# Tuning a minibinder against an Amycolatopsis Hsp90 activator homologue

The target was an Activator of Hsp90 ATPase homologue 1/2-like C-terminal domain-containing protein from Amycolatopsis, or possibly one domain of it: MPHVLGDAWDFLVGRDGVQIWLGPGTELPREGGVSYETANGTTGKVDRFTPREAVRLTWRPKDWEHDSTVQLTVSAAGQKTVVKFEQDRLADADERAEQRAYWTDVIEHLTAALAER

The starting design was an 86-residue minibinder: EGKLFLILLFFSSDDEDDEEDLKFILKTFKGILKKSEGDDKENFEIFKEIFRDLAPKYSTETIIRFVKEIFKDDDGKIAKRLIEDV

Computed backbone of the complex, before any changes:
Amino acid sequence: MPHVLGDAWDFLVGRDGVQIWLGPGTELPREGGVSYETANGTTGKVDRFTPREAVRLTWRPKDWEHDSTVQLTVSAAGQKTVVKFEQDRLADADERAEQRAYWTDVIEHLTAALAER
Amino acid sequence: EGKLFLILLFFSSDDEDDEEDLKFILKTFKGILKKSEGDDKENFEIFKEIFRDLAPKYSTETIIRFVKEIFKDDDGKIAKRLIEDV
Repeated sequence: MPHVLGDAWDFLVGRDGVQIWLGPGTELPREGGVSYETANGTTGKVDRFTPREAVRLTWRPKDWEHDSTVQLTVSAAGQKTVVKFEQDRLADADERAEQRAYWTDVIEHLTAALAER
Repeated sequence: EGKLFLILLFFSSDDEDDEEDLKFILKTFKGILKKSEGDDKENFEIFKEIFRDLAPKYSTETIIRFVKEIFKDDDGKIAKRLIEDV
């Protein structure tokens, strides 16, 4: 359903969605090469932005000594929209475990928010 | 209609041996299926995307092994159909 996918995309890259998965106090740049910083100190740069399809960005929380890469992708599966997050360049098993917990919390919040729409 | 969106999480890792990411991804998918109650056609389309994303990193045998393990307490129908499509 194209309008369902469009509604999900608009939420995810808009202020309300971005504060859940990217971080508070910022607007997601809509153009490759543009940097961002969240209110809680996460920094990065958008690598690619393709409306209604995908955004890829670097993602470096405060106090990390390295970047990671996050990609958000949307696609249709029947009448549902599949929202996919992928993260790469994590440093070790402990950091991967921390990020699994982070994204579990993100999934819970995004699911609730999207269900209310 | 169309208020429920399916959210999936995929980790891409430089560590080739970390099966914990594969377990996490498949457990997340199982949780989504239980919550959304989608029809079989939608579930197969989502699984095919998951499999396509996992195939460069994990062997088909490894993916099937964890699908069987994670869905073993299901009605058996979902896991069986997912495995047959690979």

The site combined an exposed target strand, roughly Lys80 to Asp88, with a neighboring helix carrying charged Arg96 and Arg100 and hydrophobic Trp103 and Ile107. The binder's first strand paired with the target strand through backbone hydrogen bonds. Its first helix faced the arginines, and its second lay over target Ala77, Val82 and Lys84.

All structures and binding effects here were computed, not measured. Each variant was built on the working design, the best one up to that point, and compared with it.

## Glu42Asp + Lys57Glu

The predicted consequence of Glu42Asp + Lys57Glu for complex formation was a loss. In the binder's second helix, Glu42 had rested against target Gly78 and Lys80 and hydrogen-bonded to the Gln79 backbone, while binder Lys57 had no lasting contact. Aspartate may have been too short to reach, but the variant could not be placed reliably on the target.

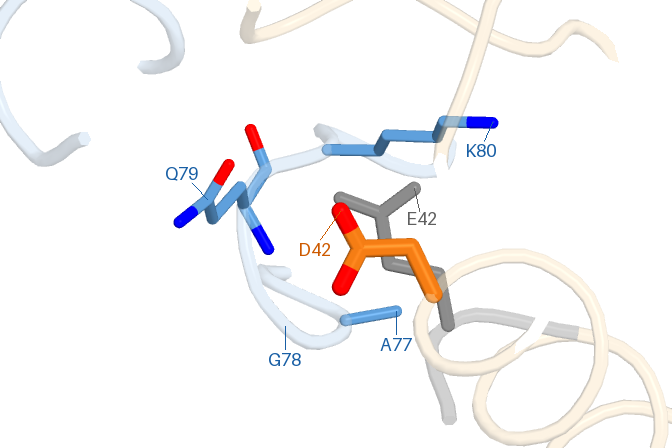
Glu42Asp near target Gly78, Gln79 and Lys80, with the old side chain gray, the new one orange and target residues blue. These views use one predicted model apiece and draw its polar contacts as dashes; the discussion ignores those that don't recur across predictions.

## Glu1Ser + Leu8Ile

With Glu1Ser + Leu8Ile introduced, predicted affinity rose, and this became the working design. Binder position 1 made no stable contact either way. On the first strand, Leu8 had formed a backbone hydrogen bond with target Phe85, whereas Ile8 nestled among target Phe85, Trp103 and Ile107.

The strand appeared to have slipped by one residue: binder Leu9 now paired with the target backbone, and Phe10 faced the target helix. Because side chains alternate sides along a strand, this change of register gave them new partners. Isoleucine favors strands and plausibly drove the gain, though it was not tested alone.

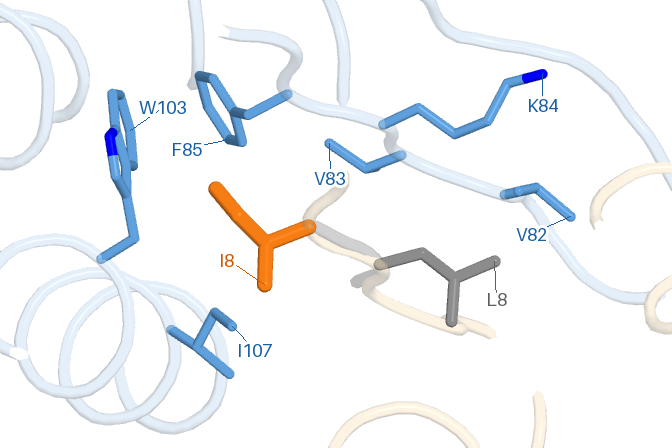
Leu8Ile with target Phe85, Trp103 and Ile107.

## Phe10Gly + Glu16Asp

Phe10Gly + Glu16Asp was a predicted loss for binding. The binder's Phe10 had lain against target Gln99, Arg100 and Trp103, and glycine kept none of this. Loop position 16 stayed uninvolved, making the missing ring the likelier cause.

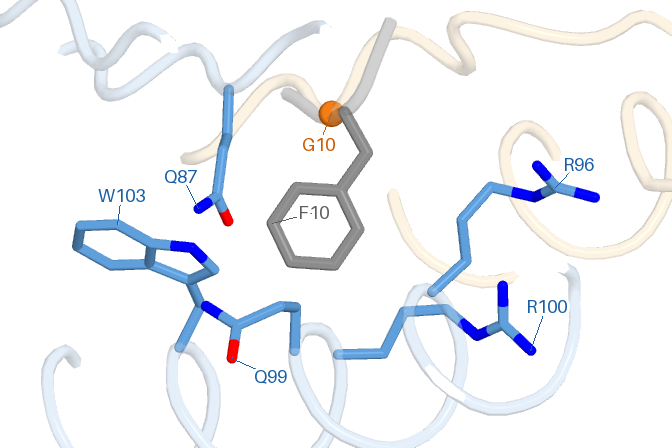
Phe10Gly with target Gln99, Arg100 and Trp103.

## Phe24Tyr + Thr28Ile + Ile46Trp

Modelled affinity after Phe24Tyr + Thr28Ile + Ile46Trp stood far below that of the working design. In the binder's first helix, Phe24 had leaned on target Arg100 and Thr28 had grazed target Ile107. In the second, Ile46 had sat against target Ala77 and Val82. Tryptophan may have crowded that spot, but no trustworthy complex emerged to show it.

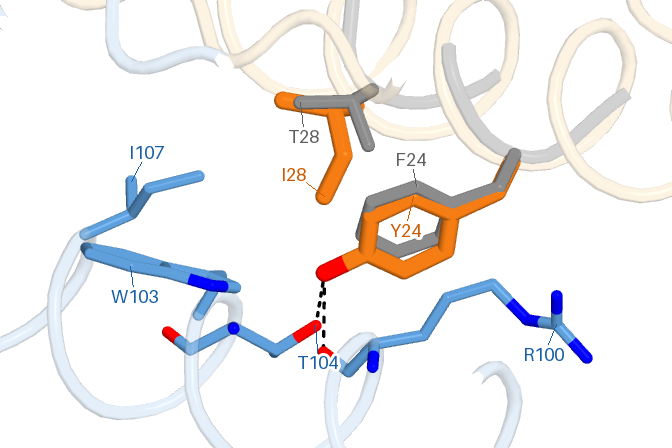
Phe24Tyr + Thr28Ile with target Arg100, Trp103, Thr104 and Ile107.

## Leu6Glu + Glu37Asp + Asn43Leu

The Leu6Glu + Glu37Asp + Asn43Leu variant was expected to bind less tightly than the working design. Binder Leu6 had occupied a hydrophobic patch of target Val83, Phe85, Ile107 and Leu110. Glu6 made backbone hydrogen bonds instead as the binder shifted, perhaps because burying a charge is costly. Binder Leu43 touched target Lys80 but lacked asparagine's hydrogen bond to it, and loop position 37 had no lasting contact.

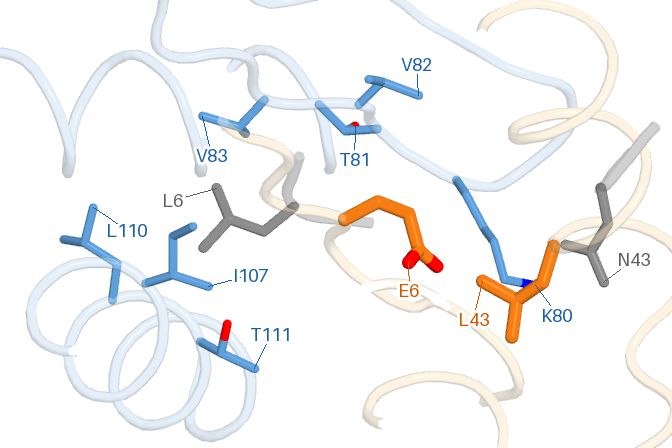
Leu6Glu + Asn43Leu with target Lys80, Val83, Ile107 and Leu110.

## Phe11Leu + Ile46Leu

For Phe11Leu + Ile46Leu, the computed effect on binding was a loss. Binder Phe11 had touched target Glu86 and paired with the Gln87 backbone, whereas Leu11 turned toward target Leu90, Gln99 and Arg100. Binder position 46 left target Ala77 and Val82 for Lys80. Even these conservative substitutions moved the binder, apparently back toward its starting register.

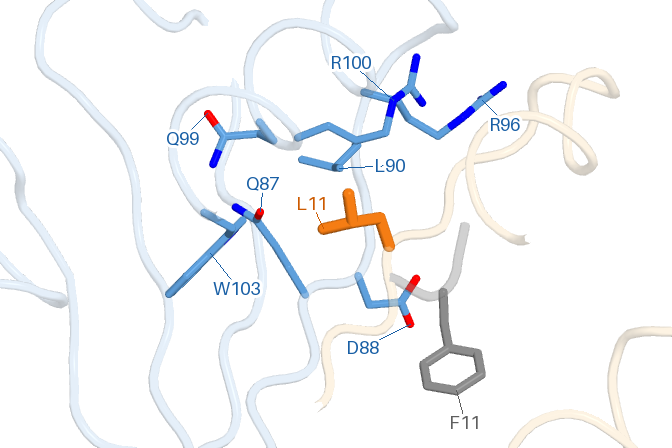
Phe11Leu with target Gln87, Leu90, Gln99 and Arg100.

## Leu9Val + Glu20Trp

With Leu9Val + Glu20Trp in place, predicted affinity fell. Binder position 9 gave up backbone pairing with target Phe85 and Gln87 to sit among Phe85, Trp103 and Ile107. In the binder's first helix, Trp20 lay against target Arg100, which glutamate had only brushed. The new packing apparently did not make up for the displaced strand.

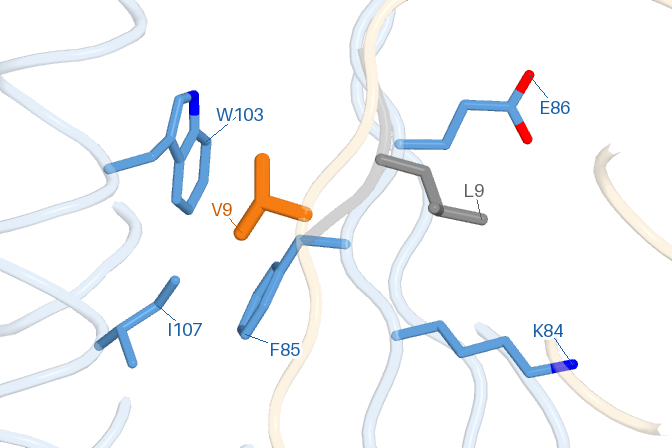
Leu9Val with target Phe85, Glu86, Trp103 and Ile107.

## Leu6Pro + Phe10Leu + Ser12Gly

Leu6Pro + Phe10Leu + Ser12Gly was a predicted gain, and all three strand substitutions were carried forward. Pro6 kept only target Ile107 from leucine's patch. Leu10 still met target Gln99 and Arg100, exchanging Trp103 for Leu90, while Gly12 merely skimmed target Arg96, where serine had rested.

Meanwhile, binder Phe11 gained backbone hydrogen bonds to target Arg89 and Leu90. Smaller side chains may have let the strand pair farther along, though no single substitution can take the credit. Proline cannot donate a backbone hydrogen bond, and was probably tolerated because position 6 was not pairing in this register.

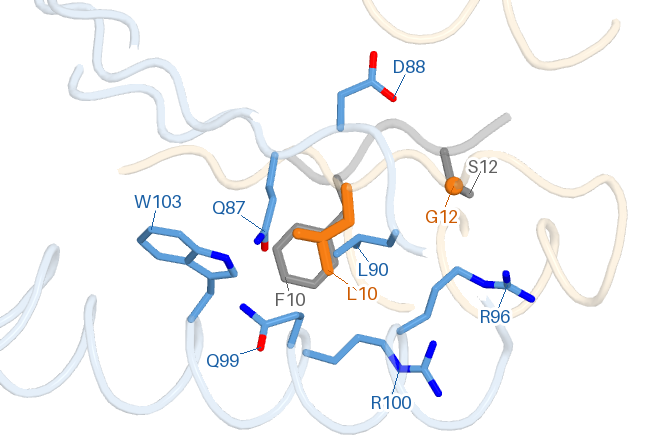
Phe10Leu + Ser12Gly with target Leu90, Arg96, Gln99 and Arg100.

## Leu9Ala + Asp21Asn + Glu42Ser

Computed affinity after Leu9Ala + Asp21Asn + Glu42Ser stood below the working design's. The binder shifted, and Ala9 touched target Trp103 in place of pairing with the strand. Binder position 21 traded salt bridges with target Arg96 and Arg100 for a hydrogen bond to Arg100, and position 42 lost its salt bridge to target Lys80. Both the movement and the lost charges probably contributed.

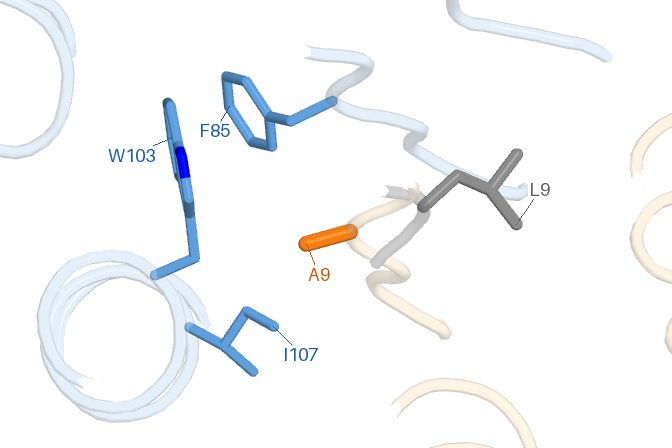
Leu9Ala with target Phe85, Trp103 and Ile107, the old binder overlaid on the new pose.

## Ser1Tyr + Phe5Trp + Ile7Trp

The Ser1Tyr + Phe5Trp + Ile7Trp variant was predicted to bind far less tightly. Binder Ser1 had hardly reached the target, but Phe5 and Ile7 had been central to strand pairing, their side chains lying over target Lys80, Val82 and Lys84. Tryptophans may have been too bulky there, although the variant's placement was too uncertain to tell.

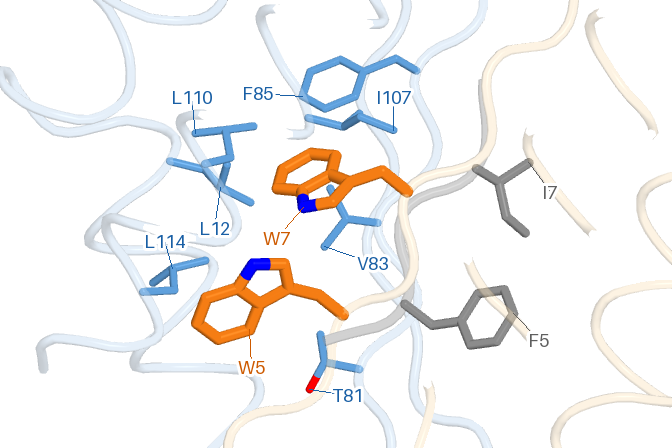
Phe5Trp + Ile7Trp with target Thr81, Val83, Phe85 and Ile107, the variant overlaid on the earlier design's pose.

## Phe5Leu + Asp14Glu

The modelled consequence of Phe5Leu + Asp14Glu was a large loss of binding. Binder Leu5 kept phenylalanine's packing partners and backbone bonds. However, loop position 14 lost its salt bridge to target Arg96, and binder Glu42 lost its own to target Lys80. These changes do not clearly explain so large a drop.

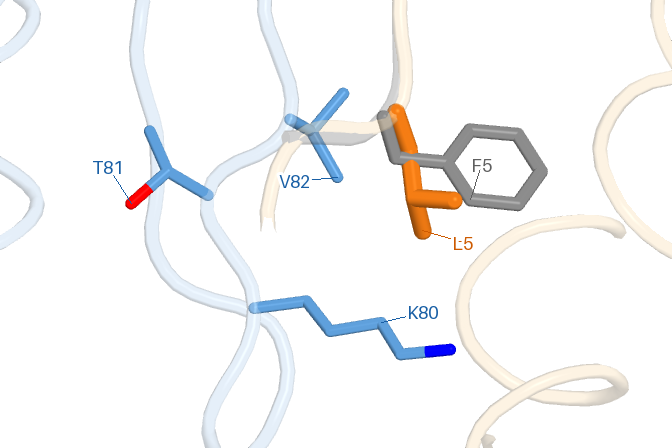
Phe5Leu with target Lys80, Thr81 and Val82.

## Leu4Asn + Ile7Leu + Leu9Met

With Leu4Asn + Ile7Leu + Leu9Met introduced, predicted affinity fell sharply. Polar Asn4 gave up leucine's contact with target Val83 and Leu114 and bonded to the Thr81 backbone. Binder positions 7 and 9 lost their backbone pairing and turned toward target Ile107 and Trp103, respectively, again suggesting a slipped strand.

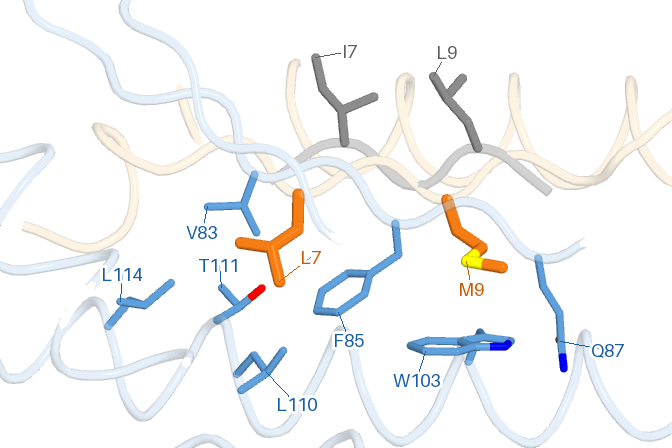
Ile7Leu + Leu9Met with target Val83, Phe85, Trp103 and Leu110, the old binder overlaid on the new pose.

## Gly2Ala + Ile32Trp

Gly2Ala + Ile32Trp was a computed gain for binding, and both substitutions joined the working design. In the binder's first helix, Ile32 had scarcely reached target Ile107, whereas Trp32 lay against both Ile107 and Thr111. Binder Ala2 had no lasting contact, so the larger ring's coverage of the target helix was the likelier explanation.

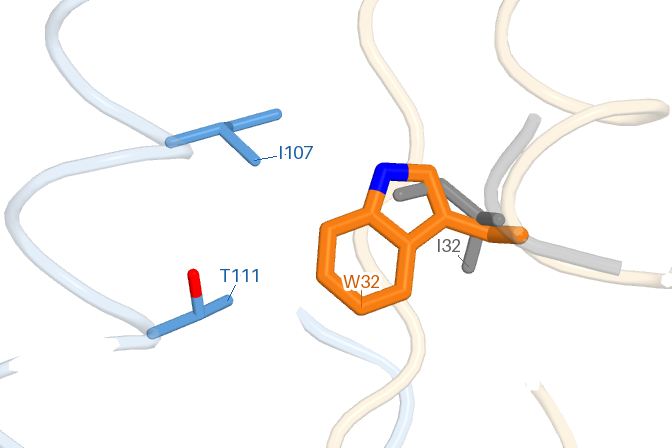
Ile32Trp with target Ile107 and Thr111.

## Leu4Asp + Lys57Arg

Predicted affinity after Leu4Asp + Lys57Arg stood below that of the working design. Binder Leu4 had fitted against target Val83, Thr111 and Leu114. Asp4 left this largely nonpolar patch and paired with the target's Thr81 backbone as the binder moved. A new salt bridge from binder Arg57 to target Glu86 apparently could not compensate.

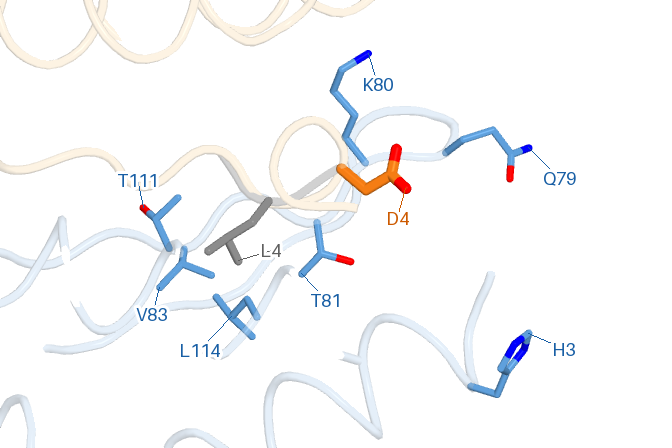
Leu4Asp with target Thr81, Val83, Thr111 and Leu114.

## Leu4Asp + Phe5Ile + Lys57Arg

The Leu4Asp + Phe5Ile + Lys57Arg variant was also expected to bind less tightly than the working design. Asp4 formed a salt bridge with target Lys80, as Arg57 did with target Glu86. But Ile5 lost the backbone pairing and rested on target Thr81 and Val83 in a shifted complex. Added charge pairs again seemed a poor exchange for a well-seated strand.

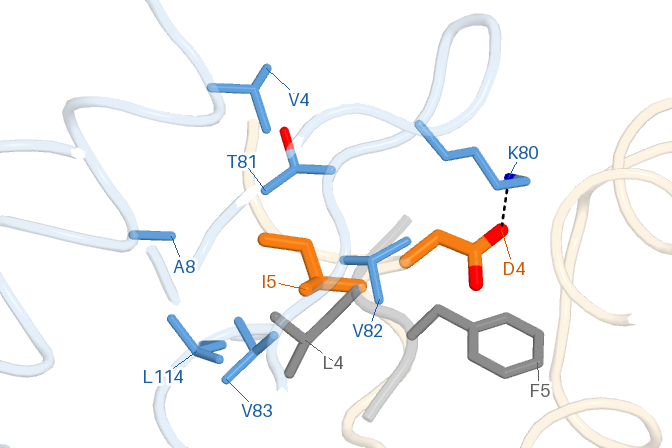
Leu4Asp + Phe5Ile with target Lys80, Thr81, Val83 and Leu114.

## Glu37Leu + Ile46Val

For Glu37Leu + Ile46Val, the predicted effect on binding was a large loss. The binder's loop at position 37 lost its backbone hydrogen bond to target Lys80, and binder Asn43 lost its bond to the same lysine. The shorter Val46 touched that lysine instead of target Ala77 and Val82. Either substitution could have unsettled this corner.

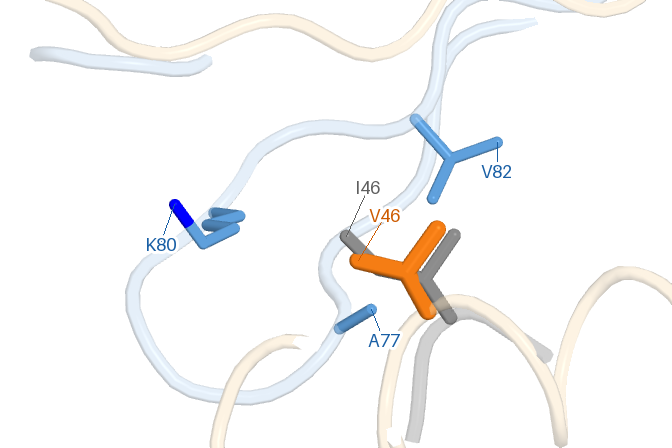
Ile46Val with target Ala77, Lys80 and Val82, the old binder overlaid on the new pose.

## The final design

The best design carried Glu1Ser + Gly2Ala + Leu6Pro + Leu8Ile + Phe10Leu + Ser12Gly + Ile32Trp. It was predicted to bind far better than the start, with a confidently modelled interface.

Final sequence: SAKLFPIILLFGSDDEDDEEDLKFILKTFKGWLKKSEGDDKENFEIFKEIFRDLAPKYSTETIIRFVKEIFKDDDGKIAKRLIEDV

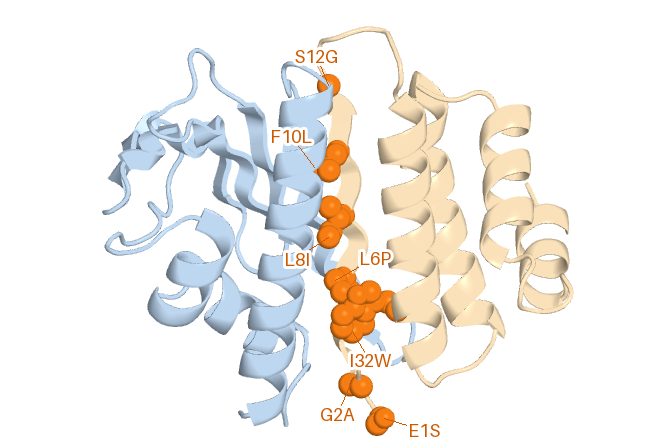
The final complex, with the target pale blue, the binder pale orange and side chains that differ from the start as orange spheres.

## What this target wants from a binder

The predictions favored a binder strand whose positions 3, 5, 7, 9 and 11 paired with the target backbone from Thr81 to Leu90. Between them, nonpolar Leu4, Pro6, Ile8 and Leu10 faced the target helix. Binder Trp32 added aromatic coverage of that helix, and Ile46 covered target Ala77 and Val82.

Around this core, they favored acidic side chains opposite the target's basic ones: binder Asp14, Asp18 and Asp21 at the target's Arg96 and Arg100 patch, binder Glu42 (with polar Asn43) at target Lys80, and binder Glu49 and Asp53 at target Lys84.

They disfavored variants with polar or charged residues at binder positions 4 or 6, no side chain at 10, tryptophan at 5, 7 or 46, or altered acids at 14, 21 or 42. Even variants with mild substitutions at 5, 9, 11 or 46 fared worse. Substitutions always came in groups, so each warning is an inference, but the recurring one was to avoid adding a contact at the cost of the strand's register.